# Designing a minibinder for a Clostridium GTP-binding protein

A histidine on a target loop, met by a glutamate, an alanine and a tyrosine from one binder helix, was this site's most distinctive residue. The target was a GTP-binding protein from an unclassified Clostridium, possibly just one domain of it. All structures and binding changes here were computed from modelled interfaces, not measured.

Target sequence: MESYDIELKDRPAFLAANKMFETFSIDKLRAFSEEEIDKILLSLNQQEYGFIVRAKGIVQLSTKKLVYFDYTPHHYHWEYLETVKITKVTVIGSNLDKKKIVGIFY

Starting binder sequence: QLFAFFGAPPSLLRGAAEDLEKLEGNPSIADFFFSGMSRREAKREARAYKRYYEKHGNPIAKLMYLLYEEWLEVQEQ

Predicted structure:
């Protein structure tokens, strides 16, 4: 039995975040090298992109391998995937420069 | 969840790819933002935002700290 009946949607910070943040996805993706993946993920905190608070993606390397990545401003990681479903990048943040972000991945 | 971060077999990583497929369209912030996040990761992010807010007074960092704290409270209950 749960001890609380409080939902996250009514919490003050959650409500504020819903007003401030937006998401968008990128489906047209170029191939990358492994070195590029690390450089791209390290660059996502630059102010020219806006404030990216989370990004996840599945991208293809020039070797044809697939990579899953997960990014926050303070930590990222990536790993190989062998099961292919899609390639896609999804970004959430505030004041995003979508054209510049798409330019990283397309 | 732990297997998603350590190069587990492809069949065990299927959940991460499915999470991205479910993010098509307009997911809720909670569904996208916290999807695949452990309590350890959330605590790390909360501490980083708290330190940044304490040092610089940035209101967005305060919001992010409080957001992670709200989520962590819900996970414990």
């Amino acid at each position: 039995m749960e001890s609380y009946d409080i939902e996250l949607k009514d919490r003050p910070a959650f409500l504020a975040a819903n007003k401030m943040f937006e998401t968008f996805s990128i489906d047209k993706l170029r191939a990358f090298s492994e070195e590029e993946i690390d450089k791209i993920l390290l660059s996502l905190n630059q102010q020219e992109y806006g404030f990216i608070v989370r990004a996840k993606g599945i991208v293809q390397l020039s070797t044809k391998k697939l990579v899953y990545f997960d990014y926050t401003p303070h930590h990222y990681h990536w790993e190989y995937l062998e099961t292919v479903k899609i390639t896609k990048v999804t970004v959430i943040g505030s004041n995003l420069d979508k054209k510049k972000i798409v330019g990283i991945f397309y | 969840q732990l297997f998603a971060f350590f190069g587990a077999p492809p069949s065990l990583l299927r959940g991460a790819a499915e999470d991205l497929e479910k993010l098509e369209g307009n997911p809720s912030i909670a569904d996208f933002f916290f999807s695949g996040m452990s309590r350890r990761e959330a605590k790390r992010e909360a501490r980083a935002y708290k330190r940044y807010y304490e040092k610089h007074g940035n209101p967005i960092a305060k919001l992010m700290y409080l957001l992670y704290e709200e989520w962590l409270e819900v996970q414990e209950q």

The binder's helices 1 and 2 lay along the target's strands, helix 3 met the loop carrying target His74, and helix 4 followed the target helix containing Ala13 and Phe14. Every mutation was in the binder, and each variant was built on and compared with the running best.

## Helices 3 and 4 and the binder's loops

The first variant, glutamate 45 to threonine with glutamate 70 to leucine, came out far behind in the prediction. Binder Glu45 had hydrogen-bonded to target Thr72 and His74, and Glu70 to the backbone of target Ala13 and Phe14. Threonine is shorter and leucine's side chain cannot hydrogen-bond, so either may explain why no reliable placement emerged.

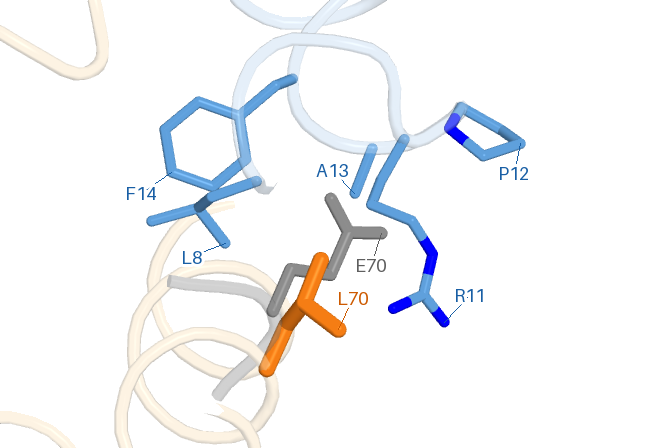
Glutamate 70 to leucine near target Arg11, Ala13 and Phe14, with the old side chain gray, the new one orange and target residues blue. Dashes in these pictures mark polar contacts in a single prediction; the description keeps to bonds found in a majority of the models.

Alanine 4 to lysine with methionine 37 to tryptophan was inferior by the score. The lysine reached target Tyr76 and the tryptophan rested on target Arg54 and Thr72. However, the binder shifted and its Ser35 lost a backbone hydrogen bond to Arg54, perhaps outweighing the added contact.

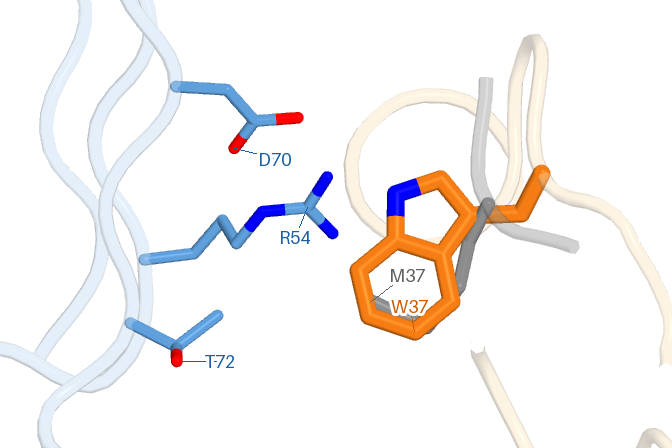
Methionine 37 to tryptophan beside target Arg54, Asp70 and Thr72.

Combining proline 27 to lysine, methionine 37 to alanine, glutamate 73 to tyrosine and glutamine 77 to glutamate was expected to hurt badly. The complex could not be modelled reliably. Only Glu73 had made a firm contact, a salt bridge with target Arg11, making the lost charge a plausible cause.

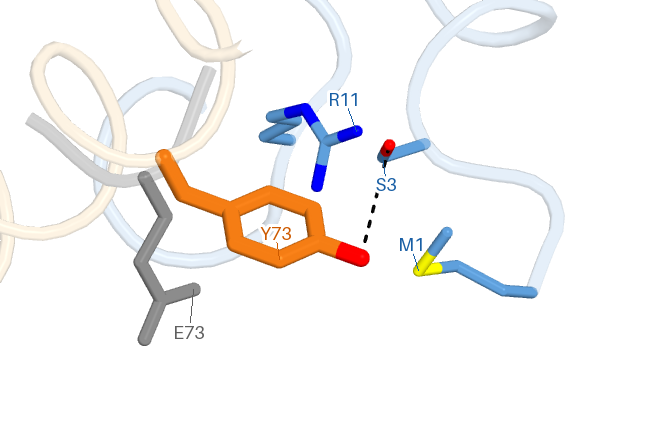
Glutamate 73 to tyrosine near target Met1, Ser3 and Arg11.

With phenylalanine 6 to tryptophan, arginine 14 to methionine, methionine 64 to glutamate and glutamate 70 to alanine, the modelled interface deteriorated sharply. Its geometry became uncertain. Besides removing Glu70's hydrogen bonds, this variant put a charge where Met64 had nestled against the target's nonpolar Phe21, Phe51 and Val53.

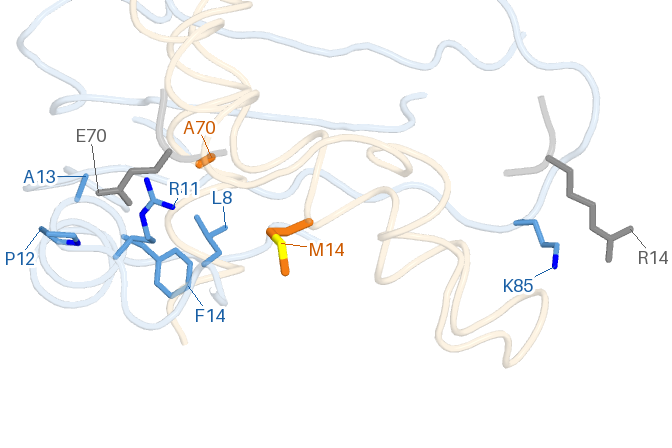
Glutamate 70 to alanine and arginine 14 to methionine, overlaid on the earlier pose, with target Arg11, Ala13, Phe14 and Lys85.

## Helix 1 and the target's strands

Alanine 16 to serine, leucine 23 to aspartate, tyrosine 68 to phenylalanine and glutamine 77 to leucine together fell behind in the prediction. The aspartate gained a salt bridge with target Lys88, but the serine only grazed target Tyr68, where alanine had sat snugly. Binder Ser35 again lost its bond to target Arg54.

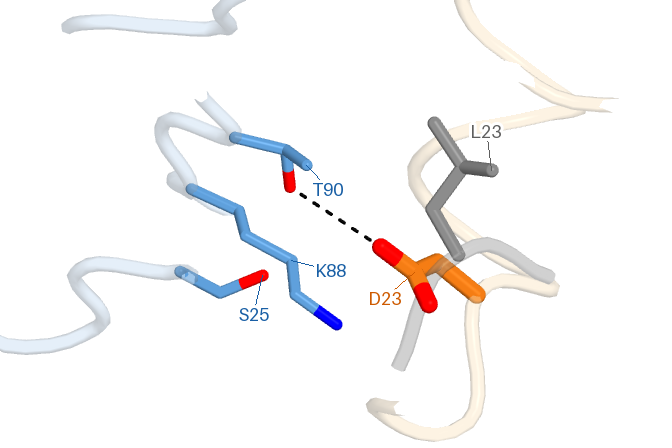
Leucine 23 to aspartate beside target Ser25, Lys88 and Thr90.

A variant carrying alanine 16 to leucine, leucine 20 to methionine, glutamate 21 to glutamine and tyrosine 68 to phenylalanine also scored as inferior. Binder Leu16 added contact with target Leu81. Yet Leu20 had covered target Lys56, Gly57, Ile58 and Tyr68, whereas methionine kept only Ile58, and neutral glutamine gave up a salt bridge with target Lys85.

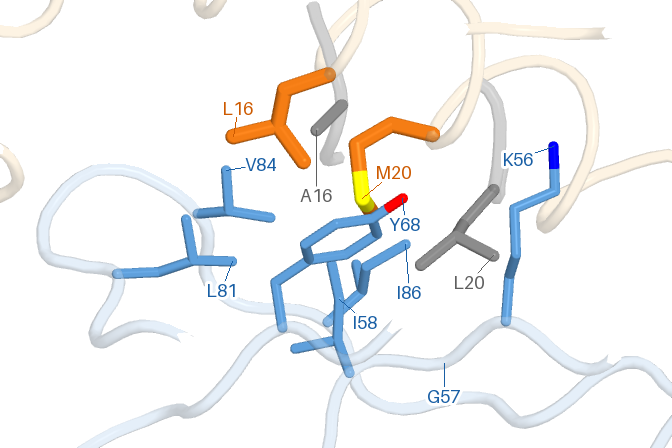
Leucine 20 to methionine and alanine 16 to leucine near target Lys56, Ile58, Tyr68 and Leu81.

## The target's Arg11 and His74 loops

Glutamate 70 to methionine, alone, was expected to hurt. Methionine lay against target Leu8, Arg11 and Ala13 but lost the bonds to the backbone of Ala13 and Phe14. A carboxylate suits the free amide groups at the start of a helix, and nonpolar contact apparently could not compensate.

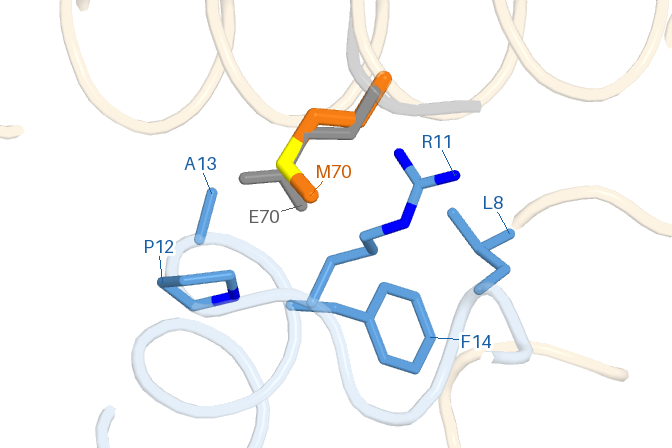
Glutamate 70 to methionine beside target Leu8, Arg11, Ala13 and Phe14.

Glutamate 45 to arginine with leucine 67 to proline finished far behind in the prediction. No dependable pose was found. Arginine reversed the charge facing target His74, while proline threatened helix 4 where leucine had covered target Ala13, Phe14 and Ala17.

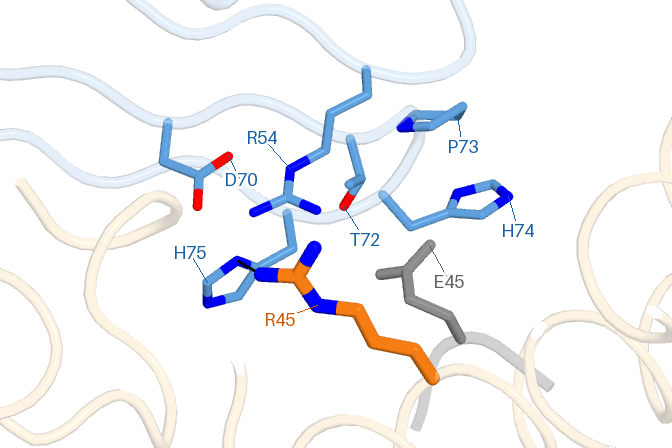
Glutamate 45 to arginine near target Arg54, Thr72 and His74.

The modelled interface deteriorated severely with leucine 23 to serine, tyrosine 49 to valine, tyrosine 68 to serine and glutamate 70 to isoleucine. The binder's position was unresolved, but valine was probably too short to replace Tyr49 against target Phe51 and His74, and Glu70's carboxylate was gone too.

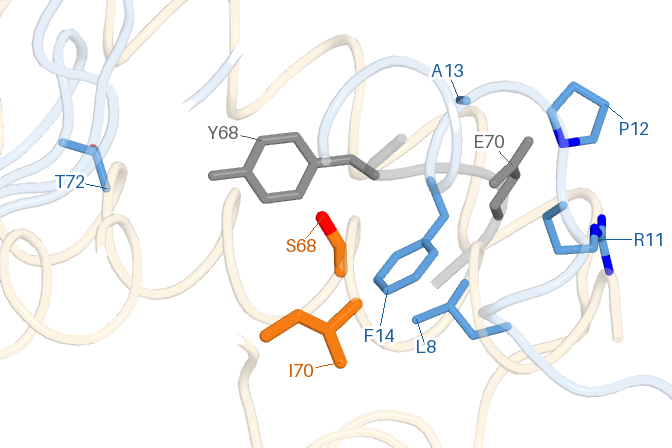
Glutamate 70 to isoleucine and tyrosine 68 to serine, overlaid on the earlier pose, with target Arg11, Ala13, Phe14 and Thr72.

Alanine 4 to aspartate, tyrosine 49 to leucine, glutamate 70 to methionine and valine 74 to serine made a far inferior variant by the score. It had no trustworthy placement. Since methionine 70 alone had cost less, the other mutations probably contributed, perhaps by removing the ring at 49 or Val74's contact with target Leu8.

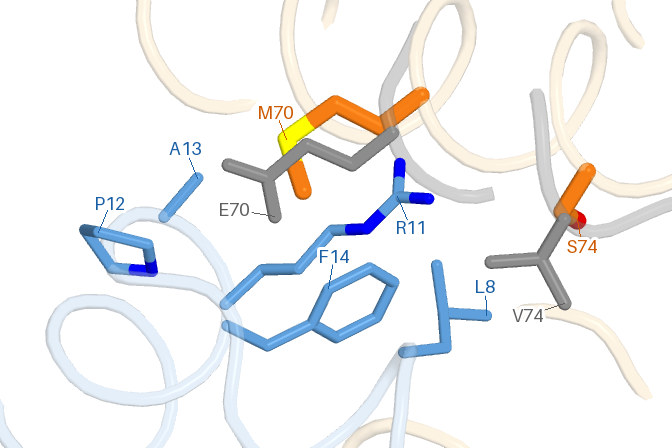
Glutamate 70 to methionine and valine 74 to serine near target Leu8, Arg11 and Phe14.

## Helix 2 and the target's hydrophobic patch

Phenylalanine 34 to glutamine came out behind in the prediction. The ring had only brushed target Leu8 and Arg54, and glutamine still brushed Leu8. The binder moved, however, and its Phe33 lost a backbone hydrogen bond to Arg54, suggesting that Phe34 helped position helix 2.

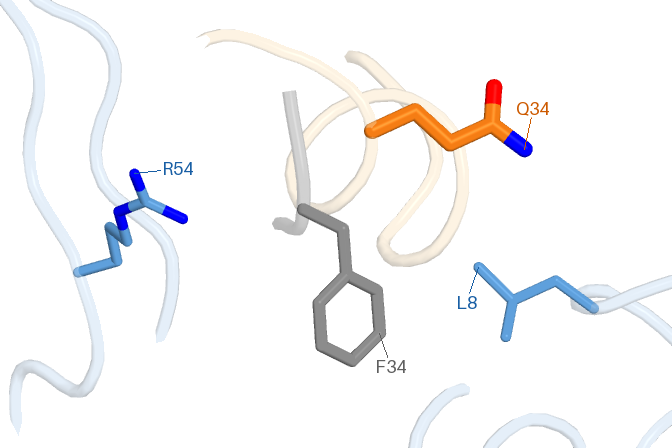
Phenylalanine 34 to glutamine near target Leu8 and Arg54.

Alanine 4 to arginine, proline 10 to asparagine, alanine 16 to valine and methionine 64 to phenylalanine were together expected to hurt greatly. No credible complex resulted. A rigid ring may have crowded target Phe21, Phe51 and Val53, or valine may have crowded target Tyr68.

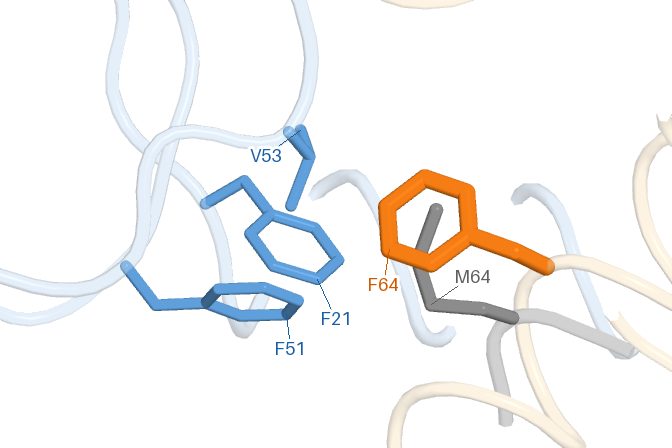
Methionine 64 to phenylalanine beside target Phe21, Phe51 and Val53.

Alanine 4 to serine, phenylalanine 5 to proline, phenylalanine 33 to isoleucine and serine 35 to valine came out ahead in the prediction, and this variant became the running best. Isoleucine reached target Phe21 and kept Val53, while positions 33 and 35 retained their backbone bonds to target Arg54. Binder Ser28 and Ile29 gained hydrogen bonds to target Asn18. Helix 2 may have seated better, though no mutation could be credited individually.

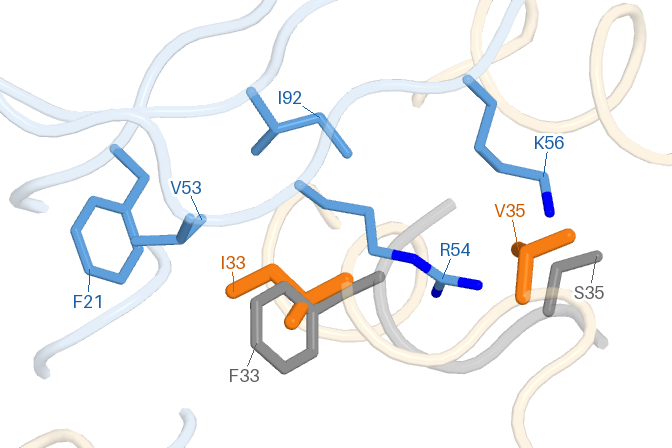
Phenylalanine 33 to isoleucine and serine 35 to valine near target Phe21, Val53, Arg54 and Lys56.

The modelled interface deteriorated with leucine 2 to lysine, aspartate 31 to leucine, isoleucine 33 to valine and methionine 37 to alanine. Binder Leu31 gained contact with target Asp5 and Phe14, but valine fell short of target Phe21 and Val53, and alanine only skimmed target Arg54. The shortened side chains probably left gaps.

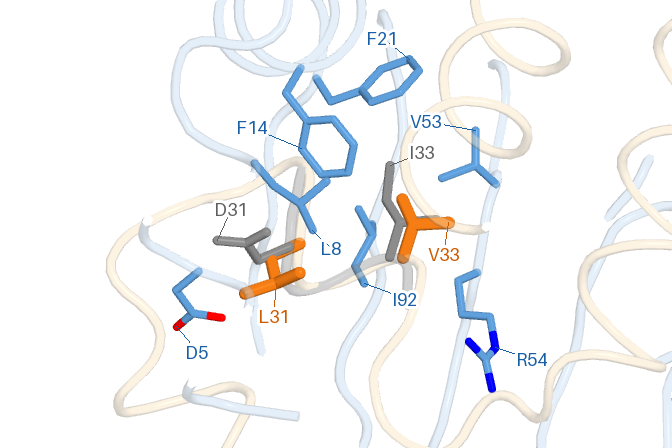
Isoleucine 33 to valine and aspartate 31 to leucine near target Asp5, Phe14, Phe21 and Val53.

## The polar edges of the site

Leucine 23 to tyrosine with glutamate 70 to methionine was far inferior by the score. Tyrosine gained a hydrogen bond to target Thr23, but methionine again forfeited the bonds to the target's backbone, and binder Leu67 slipped off target Ala13.

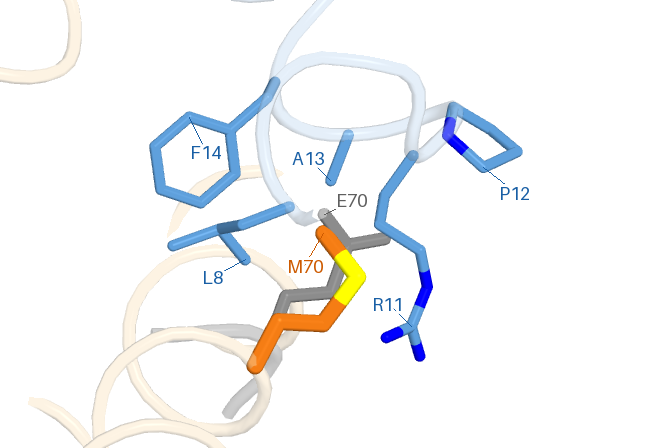
Glutamate 70 to methionine near target Arg11, Ala13 and Phe14.

Phenylalanine 3 to leucine, serine 28 to tyrosine, valine 35 to proline and glutamate 45 to leucine together landed far behind in the prediction. Tyrosine traded a hydrogen bond to target Asn18 for contact with target Lys9. Binder Leu45 touched target Thr72 but lost His74 and all of glutamate's hydrogen bonds, a likely contributor.

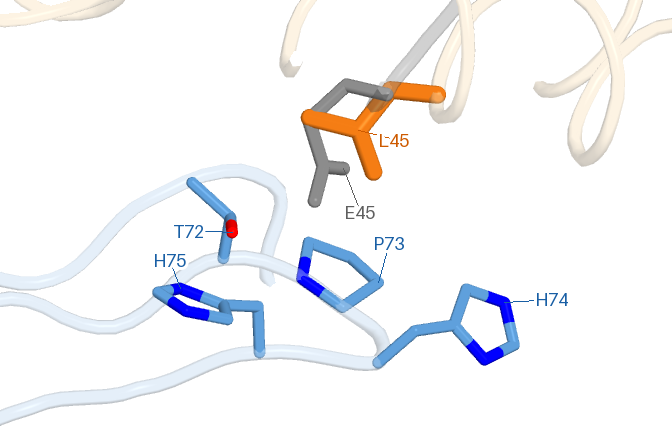
Glutamate 45 to leucine beside target Thr72, Pro73, His74 and His75.

Glutamine 75 to methionine was expected to hurt. Neither side chain made lasting contact with the target, so local contacts did not explain this. The shifted pose did bring binder Asp31 near the like-charged target Asp5.

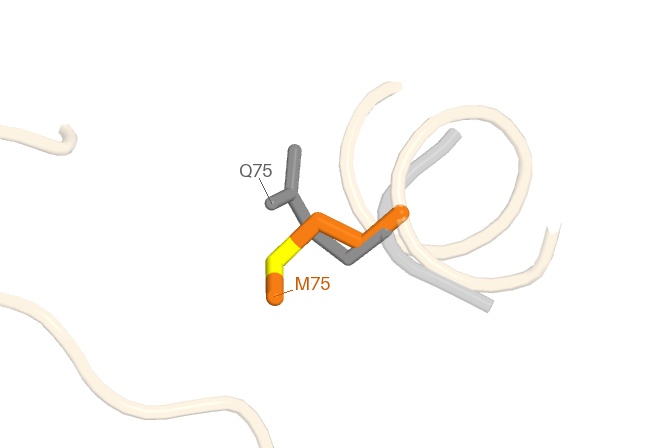
Glutamine 75 to methionine, with no target residue close enough to draw.

## Helices 3 and 1 against the target's strands

The modelled interface improved with tyrosine 49 to tryptophan, which was carried forward. The larger ring kept target Phe51 and His74 and added Val53 and Pro73, probably filling the space between strand and loop more completely. The gain came despite lost hydrogen bonds to target Asn18.

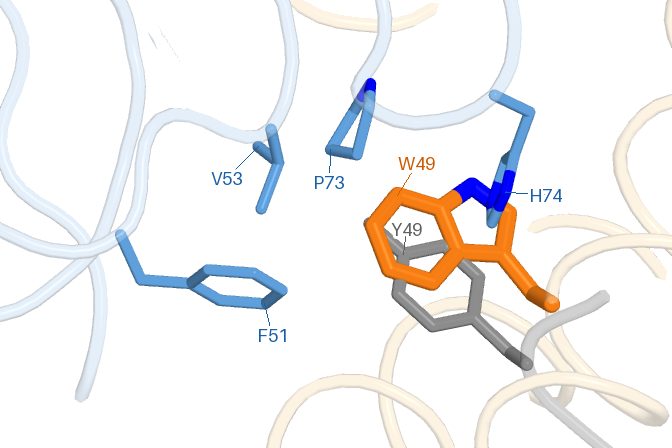
Tyrosine 49 to tryptophan among target Phe51, Val53, Pro73 and His74.

Leucine 12 to glycine with leucine 13 to threonine was superior by the score and was kept. Glycine lightly touched target Tyr68, and threonine met target Leu81 where leucine had faced target Glu79. Smaller residues may have suited this end of helix 1, but their effects were not separated.

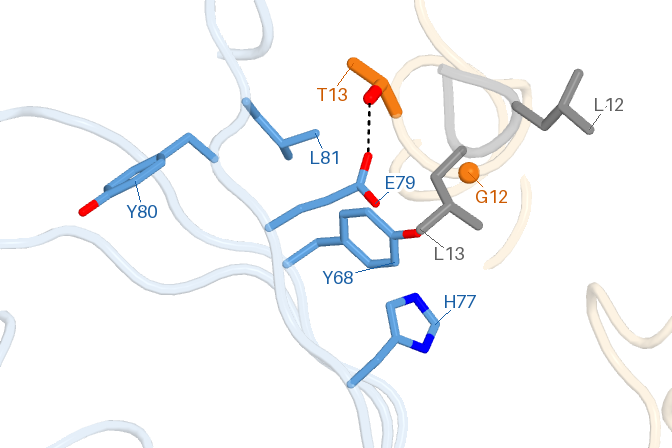
Leucine 13 to threonine and leucine 12 to glycine near target Tyr68, Glu79 and Leu81.

## What the predictions favored

That variant was the best overall, far ahead of the start in the prediction and with a confidently modelled interface. It carried the new Ser4, Pro5, Gly12, Thr13, Ile33, Val35 and Trp49.

Final binder sequence: QLFSPFGAPPSGTRGAAEDLEKLEGNPSIADFIFVGMSRREAKREARAWKRYYEKHGNPIAKLMYLLYEEWLEVQEQ

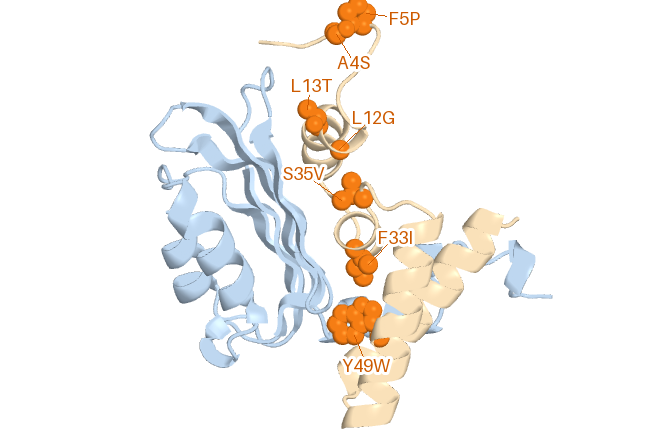
The final complex, with the target pale blue, the binder pale orange and side chains that differ from the start as orange spheres.

The predictions favored nonpolar cover for target Phe21, Phe51 and Val53: tryptophan at binder position 49, the clearest isolated gain, with isoleucine at 33 and flexible methionine at 64. Binder Leu67 covered the target's Ala13 helix, Ala16 and Leu20 met target Ile58, and Phe34 lay against target Phe14. The backbone at binder positions 33 and 35 bonded to target Arg54.

At the edges, the predictions favored glutamates at binder positions 45, facing target Thr72 and His74, and 73, facing target Arg11, although both were changed only in combinations. Every variant replacing binder Glu70 fell behind, even though its bonds to the target's backbone were absent from the final model. By these predictions, a design should avoid stripping those carboxylates, shrinking position 49, putting charge at 64 or proline at 67, or adding peripheral contacts that displace the established ones.